# Antibody variants against a Bacteroidota DNA repair protein

The target, a DNA repair protein from Bacteroidota or one domain of it: MDIVWAHFDTSEIDYRESFYALYLNQANKVLGIKKISKCGITSTLVDVRIILQAALLCNATGFIVSHNHPSENLRPSPEDFKMTKKIKDASDLLSIRLLDHLILTSTEHLSFADEGYL

The starting antibody Fv, numbered sequentially along each chain: VH: QVQLQQSGPRLVRPSQTLSLTCAISGDLDEDEYYEWSWIRQSPSRGLEWLGRTMDTTGWTNDYAVSVKSRITVNPDTSRNQFTLQLNSVTPEDTALYYCARGNLGSPPTGGAFDYWGQGTLVTVSS VL: QSALTQPASVSGSPGQSITISCTGTSSNFGSYNRVSWYQQHPDKAPKVLLYEVSKRVSGVSSRFSGSKSGNTASLTISGLQAEDQADYHCSSFAKGERTVFGGGTKLTVL

Modelled complex:
């Protein structure tokens, strides 16, 4: 959790959605963190190819994605569910496990895995 | 407008499997996400959530710890329904069984159960 | 035993306000603002009144209000009416256990 928050720009966490991927090996050691997108105030555009390209290049066996909600609302939007399904379906085809999707606000987080959404 | 209509036997013998069906009718909002749960009610335990199925990032299930080893909740999208199977029942499983929908959006209900079936009183007895 | 504690019964006279408490643990309440309240009349399924502690479901009277402080949530019914006589249930999201319910409170309108 702290490693994920540390990579969000503190000047933007309340104003812009940003999307990050955290890549892991089988021992759950962090291989790297990549900023996937930045976008306007209301939505984050995510390219699944970029996410999985990085996973392949660093030989990740699993990864965690995260993004922030400037609104401070922890609940996923319908678009968040759709995006997460696309990432999961693509990663399953490559045998790279999507371990979690975290939604962050300035003080709190929601885990898709803990909610049973994954 | 959504309705949940339950069906299934009302008497089940100990050690057998309790099976219930919940048929979903009405218009679901294609831009919303829902969970489909089974909840039972008895005088001694009150309302008790048993488990759910939902299609958020693919079909997943969650079950209450108390019944996890004996329960299955399955969607049947071709018939627009979902089912409960509870194996190896005992008289302690006697209860009024409800199916319920939770709309995961906030608003309108933030995951609370906004539509319920009519209830099915299931008696487990020899 | 229910994971959330409610009084077994409460009573009030028409026009008065009453409050029903729902007490949990830090694992049920401290990290999550996902308390819901349900009204259940005899021989009927529960009907959701409030979600996320204090938000009213569309169509629910403003006489119903909710709050939470620490590990205790409260449902307040103002301007009590005869048709408010029912059972009331609280629920919360509990990490690892998903949805948990209180034992229920029977409200009697005198």
């Amino acid at each position: 959790m702290d490693i994920v928050w540390a990579h969000f720009d503190t000047s933007e966490i309340d104003y812009r959605e940003s999307f990050y991927a955290l890549y892991l090996n089988q021992a759950n050691k962090v291989l790297g963190i990549k900023k996937i997108s930045k976008c306007g105030i209301t939505s984050t555009l995510v390219d699944v190819r970029i996410i999985l390209q990085a996973a392949l290049l660093c030989n990740a066996t699993g990864f965690i994605v995260s993004h922030n909600h400037p609104s401070e609302n922890l609940r996923p939007s319908p678009e968040d569910f759709k995006m997460t399904k696309k990432i999961k379906d693509a990663s399953d085809l490559l045998s790279i496990r999507l371990l979690d999707h975290l939604i962050l606000t300035s003080t709190e987080h929601l885990s898709f895995a803990d909610e049973g959404y994954l | 407008q959504v309705q949940l209509q339950q069906s299934g036997p009302r008497l089940v013998r100990p050690s057998q499997t309790l099976s219930l069906t919940c048929a979903i009718s009405g218009d679901l909002d294609e831009d919303e996400y829902y969970e489909w749960s089974w909840i039972r009610q008895s005088p001694s335990r009150g309302l008790e959530w048993l488990g759910r199925t939902m299609d958020t990032t693919g079909w997943t299930n969650d079950y209450a710890v108390s019944v996890k080893s004996r329960i299955t909740v399955n969607p049947d999208t071709s018939r627009n329904q979902f089912t409960l199977q509870l194996n190896s029942v005992t008289p302690e499983d006697t209860a009024l069984y409800y199916c319920a929908r939770g709309n995961l959006g906030s608003p309108p209900t933030g995951g609370a159960f906004d539509y319920w079936g009519q209830g099915t009183l299931v008696t487990v007895s020899s | 035993q229910s994971a959330l504690t409610q009084p077994a019964s409460v009573s009030g006279s028409p026009g008065q306000s009453i409050t029903i408490s729902c007490t949990g643990t830090s694992s049920n309440f401290g990290s999550y603002n996902r308390v819901s309240w349900y009204q259940q009349h005899p021989d009927k399924a529960p009907k959701v009144l409030l979600y996320e502690v204090s938000k009213r479901v569309s169509g629910v009277s403003s006489r119903f209000s909710g709050s939470k402080s620490g590990n205790t949530a409260s449902l307040t019914i103002s301007g009590l009416q005869a048709e408010d006589q029912a059972d009331y249930h609280c629920s919360s999201f509990a990490k690892g256990e998903r949805t948990v319910f209180g034992g229920g409170t029977k409200l009697t309108v005198l």

All structures and outcomes here are computed predictions about the interface, not measurements.

## Trial 1: VL R98→K

VL R98 hydrogen-bonds to the backbone of target D114. What happens when lysine takes its place?

Predicted affinity rises, and this variant becomes the baseline. Lysine keeps the hydrogen bond and also rests against target E115, while VL F93 gains contact with target D114. The slimmer cation may fit this acidic patch better.

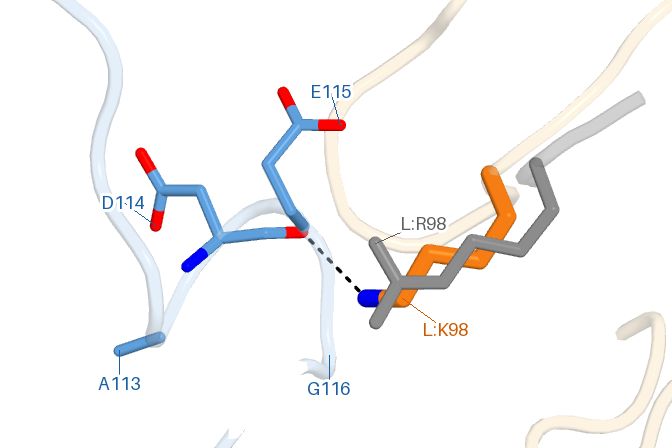
VL R98→K beside target D114 and E115, with the old side chain gray, the new one orange and target residues blue. Only one of the repeated predictions is pictured each time, with dashes for its possible hydrogen bonds; the discussion ignores those that don't recur across predictions.

## Trial 2: VL R34→H

VL R34 forms a salt bridge with target E115 but lies near the like-charged target R75. How does histidine fare here?

The variant is a poorer predicted binder, so arginine stays. Histidine only grazes target N73, L74 and R75. The bridge to E115 disappears, as does one between VL K95 and target D114. These losses probably outweigh any relief from repulsion.

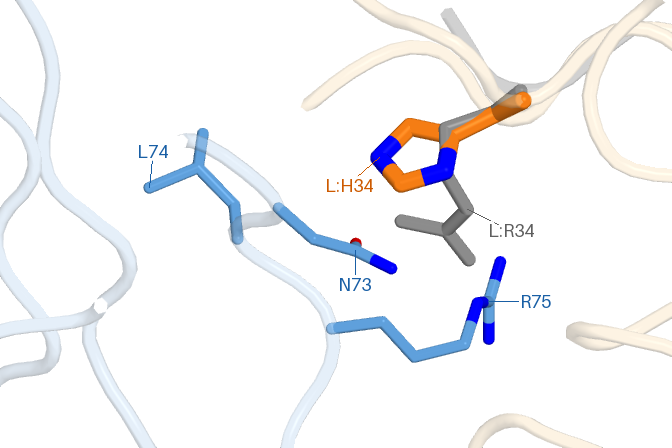
VL R34→H near target N73, L74 and R75, with the old binder laid onto the new pose.

## Trial 3: VH G105→T

VH G105, in CDR-H3, makes no consistent contact with the target. Does a threonine there matter?

The mutation is predicted to improve binding and joins the baseline. Threonine sits against target P78, and VH D31 gains a salt bridge with target K82. The added side chain plausibly covers nonpolar surface that glycine cannot reach.

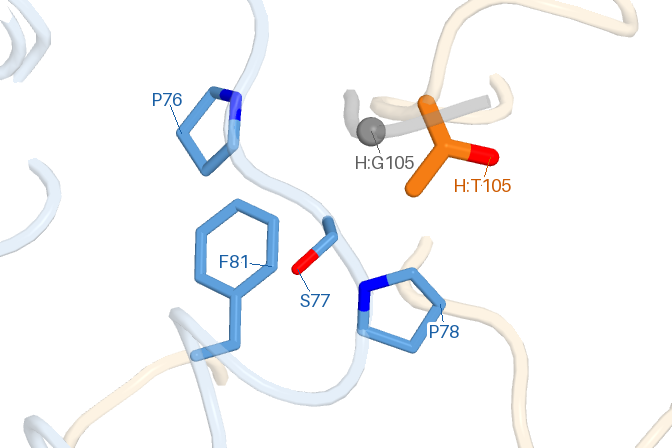
VH G105→T with target S77, P78 and F81.

## Trial 4: VL F93→N

The ring of VL F93 lies against target E115. What follows from a change to the small, polar asparagine?

Predicted affinity is about the same, and the baseline keeps phenylalanine. Asparagine has no lasting target contact, while VH T109 engages target R75 in place of VH L104 and S106. Either the ring contributes little or the CDR-H3 changes compensate.

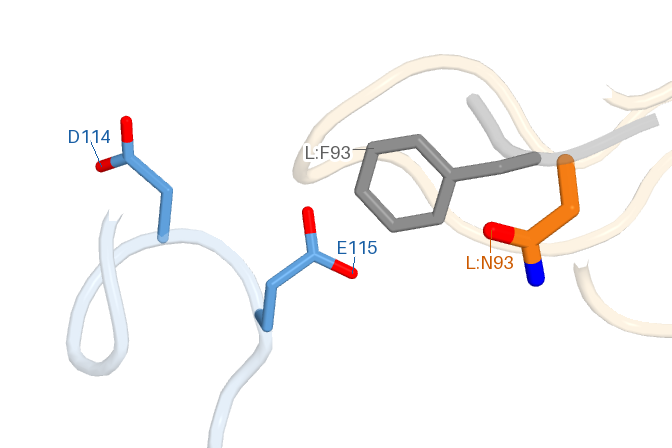
VL F93→N with target D114 and E115.

## Trial 5: VH L104→G

VH L104 packs against target F81 and Y117, and its backbone hydrogen-bonds to target R75. What if glycine replaces it?

The variant is expected to be a much weaker binder and is set aside. Glycine makes only a backbone hydrogen bond to target Y117, and VH D31, M54 and T105 each lose a contact. Leucine's hydrophobic bulk likely anchors the loop on the two aromatic rings.

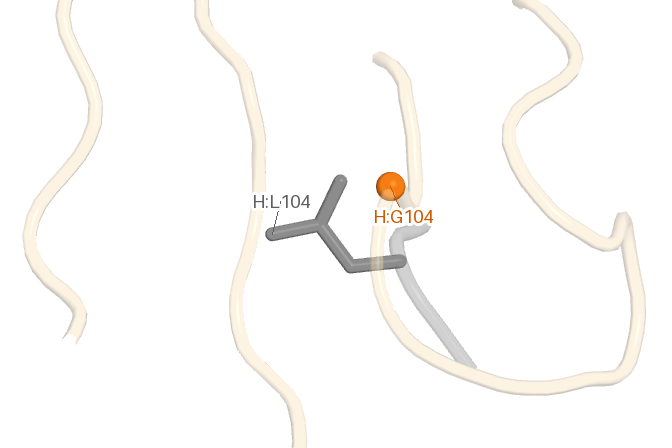
VH L104→G, with the old binder laid onto the new pose and no target residue near enough to draw.

## Trial 6: VL F93→K

VL F93 touches the acidic target E115. How does a positively charged lysine compare?

It underperforms badly in silico, and the baseline stands. Lysine finds no stable partner on the target, and VH L104 loses contact with target Y117. Since asparagine is tolerated, the missing ring alone is an unlikely cause. Another cation among VL R34, K95 and K98 may be unfavorable, though the contacts do not settle this.

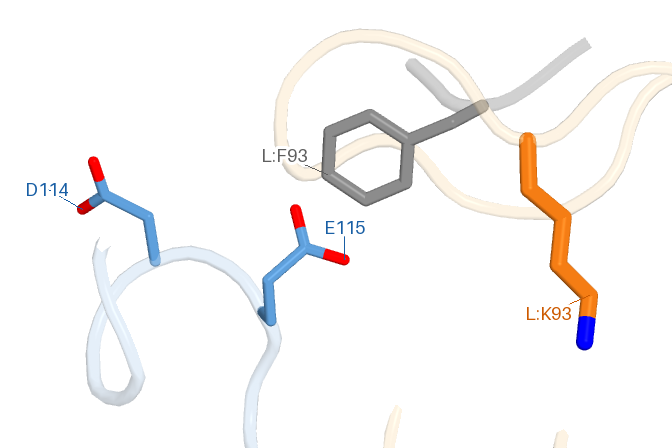
VL F93→K with target D114 and E115.

## Trial 7: VH M54→T

VH M54, in CDR-H2, lies across target G116 and Y117. What does threonine do here?

Predicted affinity falls sharply, so methionine remains. The complex cannot be modelled reliably, leaving no new contacts to interpret. A short, branched side chain may be unable to follow this loop as flexible methionine does.

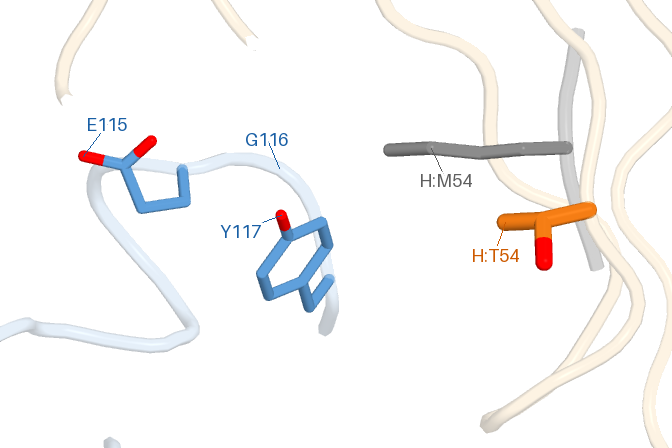
VH M54→T with target E115, G116 and Y117.

## Trial 8: VH T60→N, VH P108→E and VL F29→I

VH T60 hydrogen-bonds to the backbone of target G116, while VH P108 and VL F29 have no regular target contact. What comes of changing them to asparagine, glutamate and isoleucine, respectively?

The combination outperforms the baseline in silico, and all three mutations carry forward. VH N60 bonds to the backbone of target Y117, while the other two stay unengaged. VH T105 adds contacts with target S77 and F81, and the backbone bond to target R75 passes from VH L104 to S106. A better-seated heavy chain may explain the gain, but no single mutation can be credited.

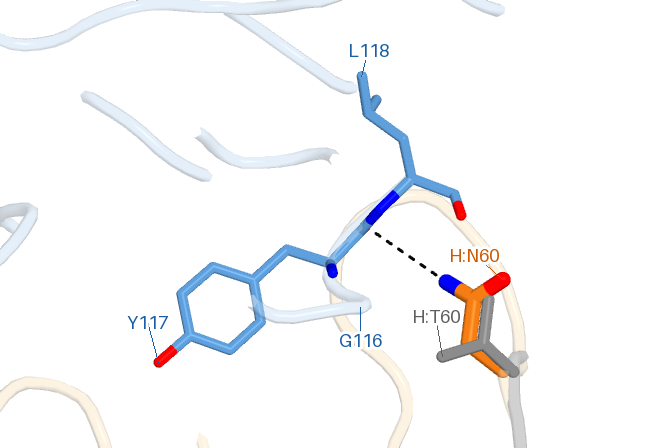
VH T60→N with target G116, Y117 and L118.

## Trial 9: VH G110→E

VH G110 just brushes target R75. What is the effect of putting glutamate beside that positive charge?

The mutation is predicted to impair binding and is dropped. Glutamate does form a salt bridge with R75, but VH S106 loses its bond to that residue, and VH D31 loses its bridge to target K82. The new ion pair may not repay the cost of desolvating it and disturbing the loop.

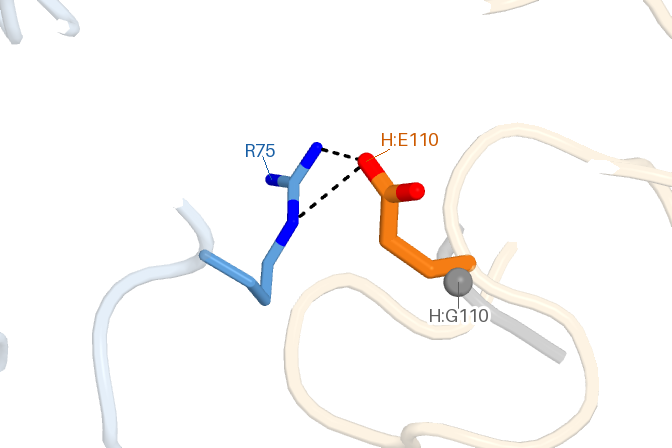
VH G110→E with target R75.

## Trial 10: VH Y33→F, VH N60→D and VL R34→Q

VH Y33 rests on target P78 and F81, VH N60 bonds to the backbone of target Y117, and VL R34 pairs with target E115. How do phenylalanine, aspartate and glutamine serve in their places?

This is a far poorer predicted binder, and none of the mutations is kept. No trustworthy binding arrangement emerges. Removing VL R34 may contribute, as trial 2 suggests, but the three effects cannot be separated.

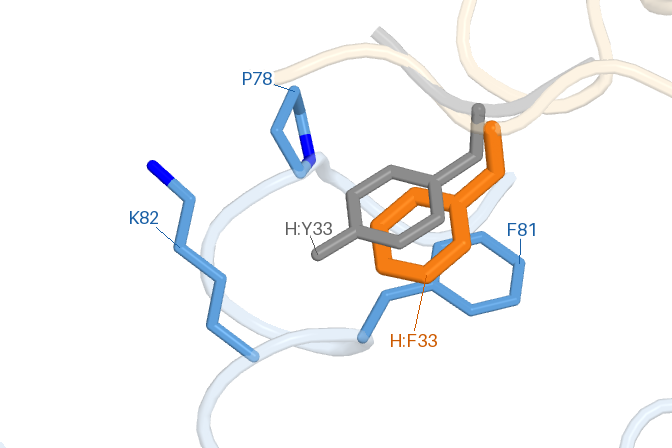
VH Y33→F near target P78, F81 and K82, with the variant laid onto the earlier design's pose.

## Trial 11: VH D31→N

VH D31 forms a salt bridge with target K82. Does neutral asparagine change anything?

Predicted binding is essentially unchanged, and the baseline retains aspartate. Asparagine hydrogen-bonds to the same lysine, so a polar partner appears sufficient here.

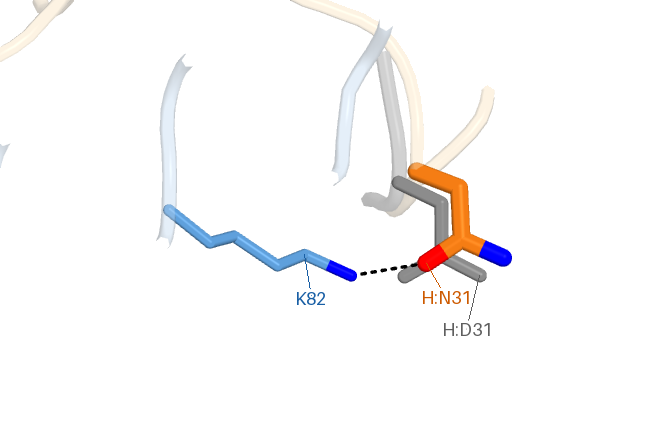
VH D31→N with target K82.

## Trial 12: VH L104→P, VH P107→E and VL F93→Y

VH L104 contacts target F81 and Y117, VH P107 skims target R75, and VL F93 meets target E115. What results from proline, glutamate and tyrosine at these positions?

Predicted affinity falls steeply, and the baseline holds. VH P104 still touches both rings, VH E107 hardly reaches R75, and VL Y93 adds a bond to the backbone of target D114. Elsewhere, VH D31, M54 and T56 lose contacts while VH E35 and R52 gain some. Proline may distort CDR-H3, though this trial does not isolate it.

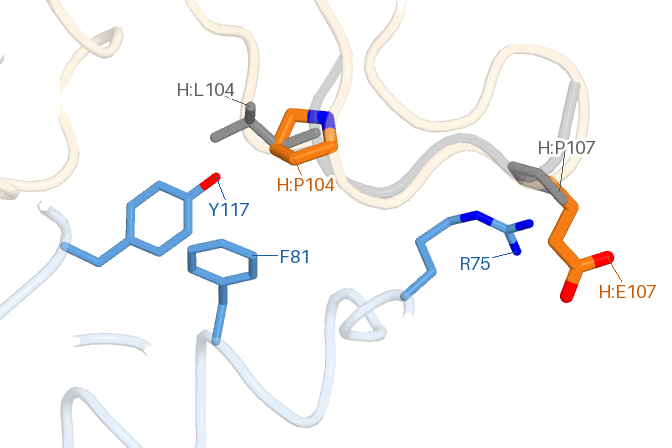
VH L104→P and VH P107→E with target R75, F81 and Y117.

## Trial 13: VH Y33→L, VH S106→Q and VL K98→H

VH Y33 covers target P78 and F81, the VH S106 backbone bonds to target R75, and VL K98 engages target D114 and E115. How does the design respond to leucine, glutamine and histidine there?

It is expected to be a far weaker binder and is not carried forward. The antibody docks differently: VH L33 meets target K85, VH Q106 grazes target P78 and F81, and VL H98 has no consistent partner. Disturbing three contact sites probably undoes the original fit, with each mutation's share unknown.

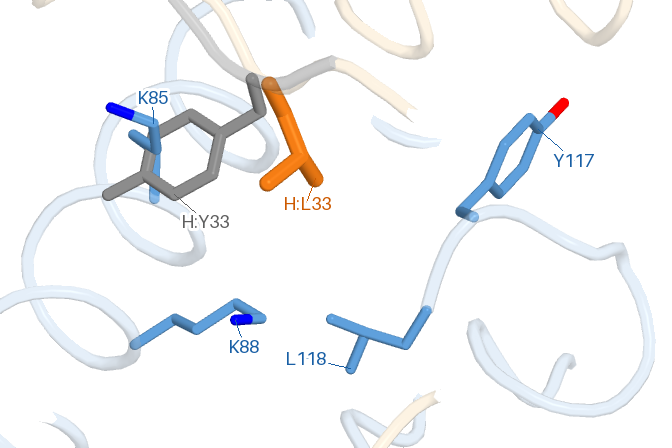
VH Y33→L near target K85, K88, Y117 and L118, with the old binder laid onto the new pose.

## Trial 14: VH P107→E

VH P107 makes only glancing contact with target R75. What does glutamate do on its own?

The variant performs about level with the baseline in silico, and proline stays. Glutamate also only skims R75, apparently too loosely for its charge to help. This points to VH L104→P, VL F93→Y or a combined effect as the cause of the loss in trial 12.

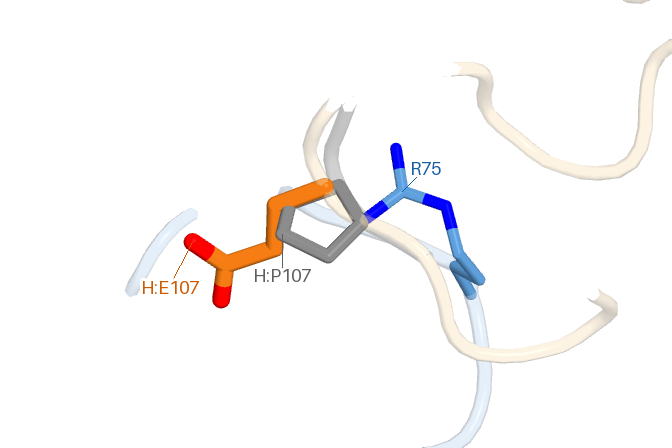
VH P107→E with target R75.

## Trial 15: VH T56→Q

VH T56 nestles against target F81 and Y117 and hydrogen-bonds to the latter's backbone. How does the longer glutamine compare?

It is predicted to impair binding severely, so threonine is kept. Glutamine holds no stable target contact, and VH D31, M54 and T57 lose contacts too. The site seems to suit a compact residue that can pack and hydrogen-bond at once.

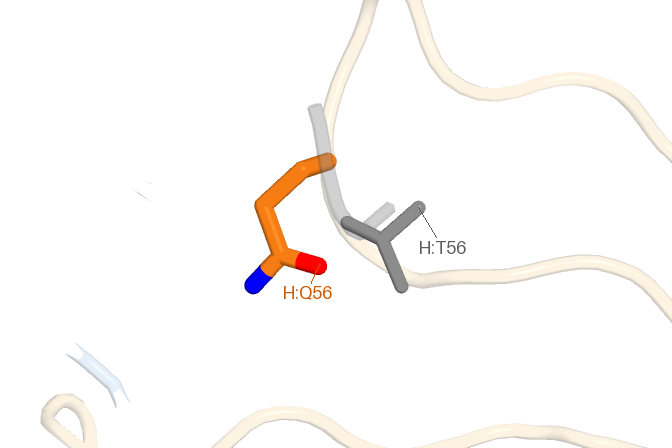
VH T56→Q, with the old binder laid onto the new pose and no target residue near enough to draw.

## What the predictions favor

The best design is the variant from trial 8, a far better predicted binder than the start, with a confidently modelled interface. It carries VH T60→N, G105→T and P108→E, together with VL F29→I and R98→K.

Its sequence: VH: QVQLQQSGPRLVRPSQTLSLTCAISGDLDEDEYYEWSWIRQSPSRGLEWLGRTMDTTGWNNDYAVSVKSRITVNPDTSRNQFTLQLNSVTPEDTALYYCARGNLTSPETGGAFDYWGQGTLVTVSS VL: QSALTQPASVSGSPGQSITISCTGTSSNIGSYNRVSWYQQHPDKAPKVLLYEVSKRVSGVSSRFSGSKSGNTASLTISGLQAEDQADYHCSSFAKGEKTVFGGGTKLTVL

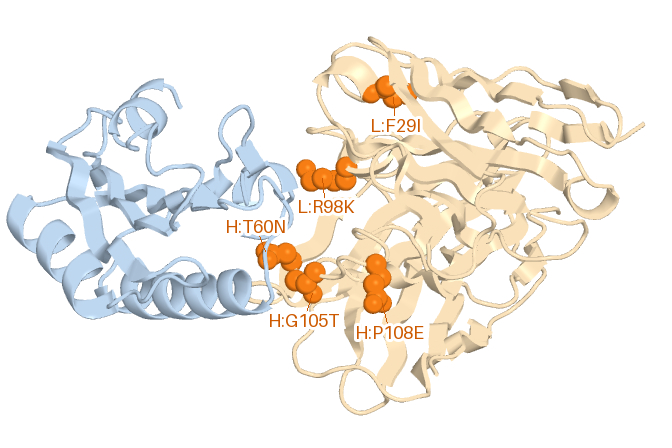
The final complex, with the target pale blue, the binder pale orange and side chains that differ from the start as orange spheres.

The predictions favor close packing around target P78, F81 and Y117. That means hydrophobic leucine at VH 104, flexible methionine at VH 54 and compact threonines at VH 56 and 105. The aromatic VH Y33 shares this surface, and the small polar VH T57 and N60 bond to the backbone of target Y117, although none of these three is tested alone.

At target D114 and E115, the favored partners are well-placed cations: arginine at VL 34 and lysine at VL 98, alongside VL K95. There is more latitude at VH 31 and VL 93, which accept asparagine, and at VH 107, which accepts glutamate.

The models disfavor removing the VH 104 side chain, shortening VH 54, lengthening VH 56 and giving up the VL 34 salt bridge. They also caution against adding a charge merely because its opposite is nearby, since lysine at VL 93 and glutamate at VH 110 both lower predicted affinity.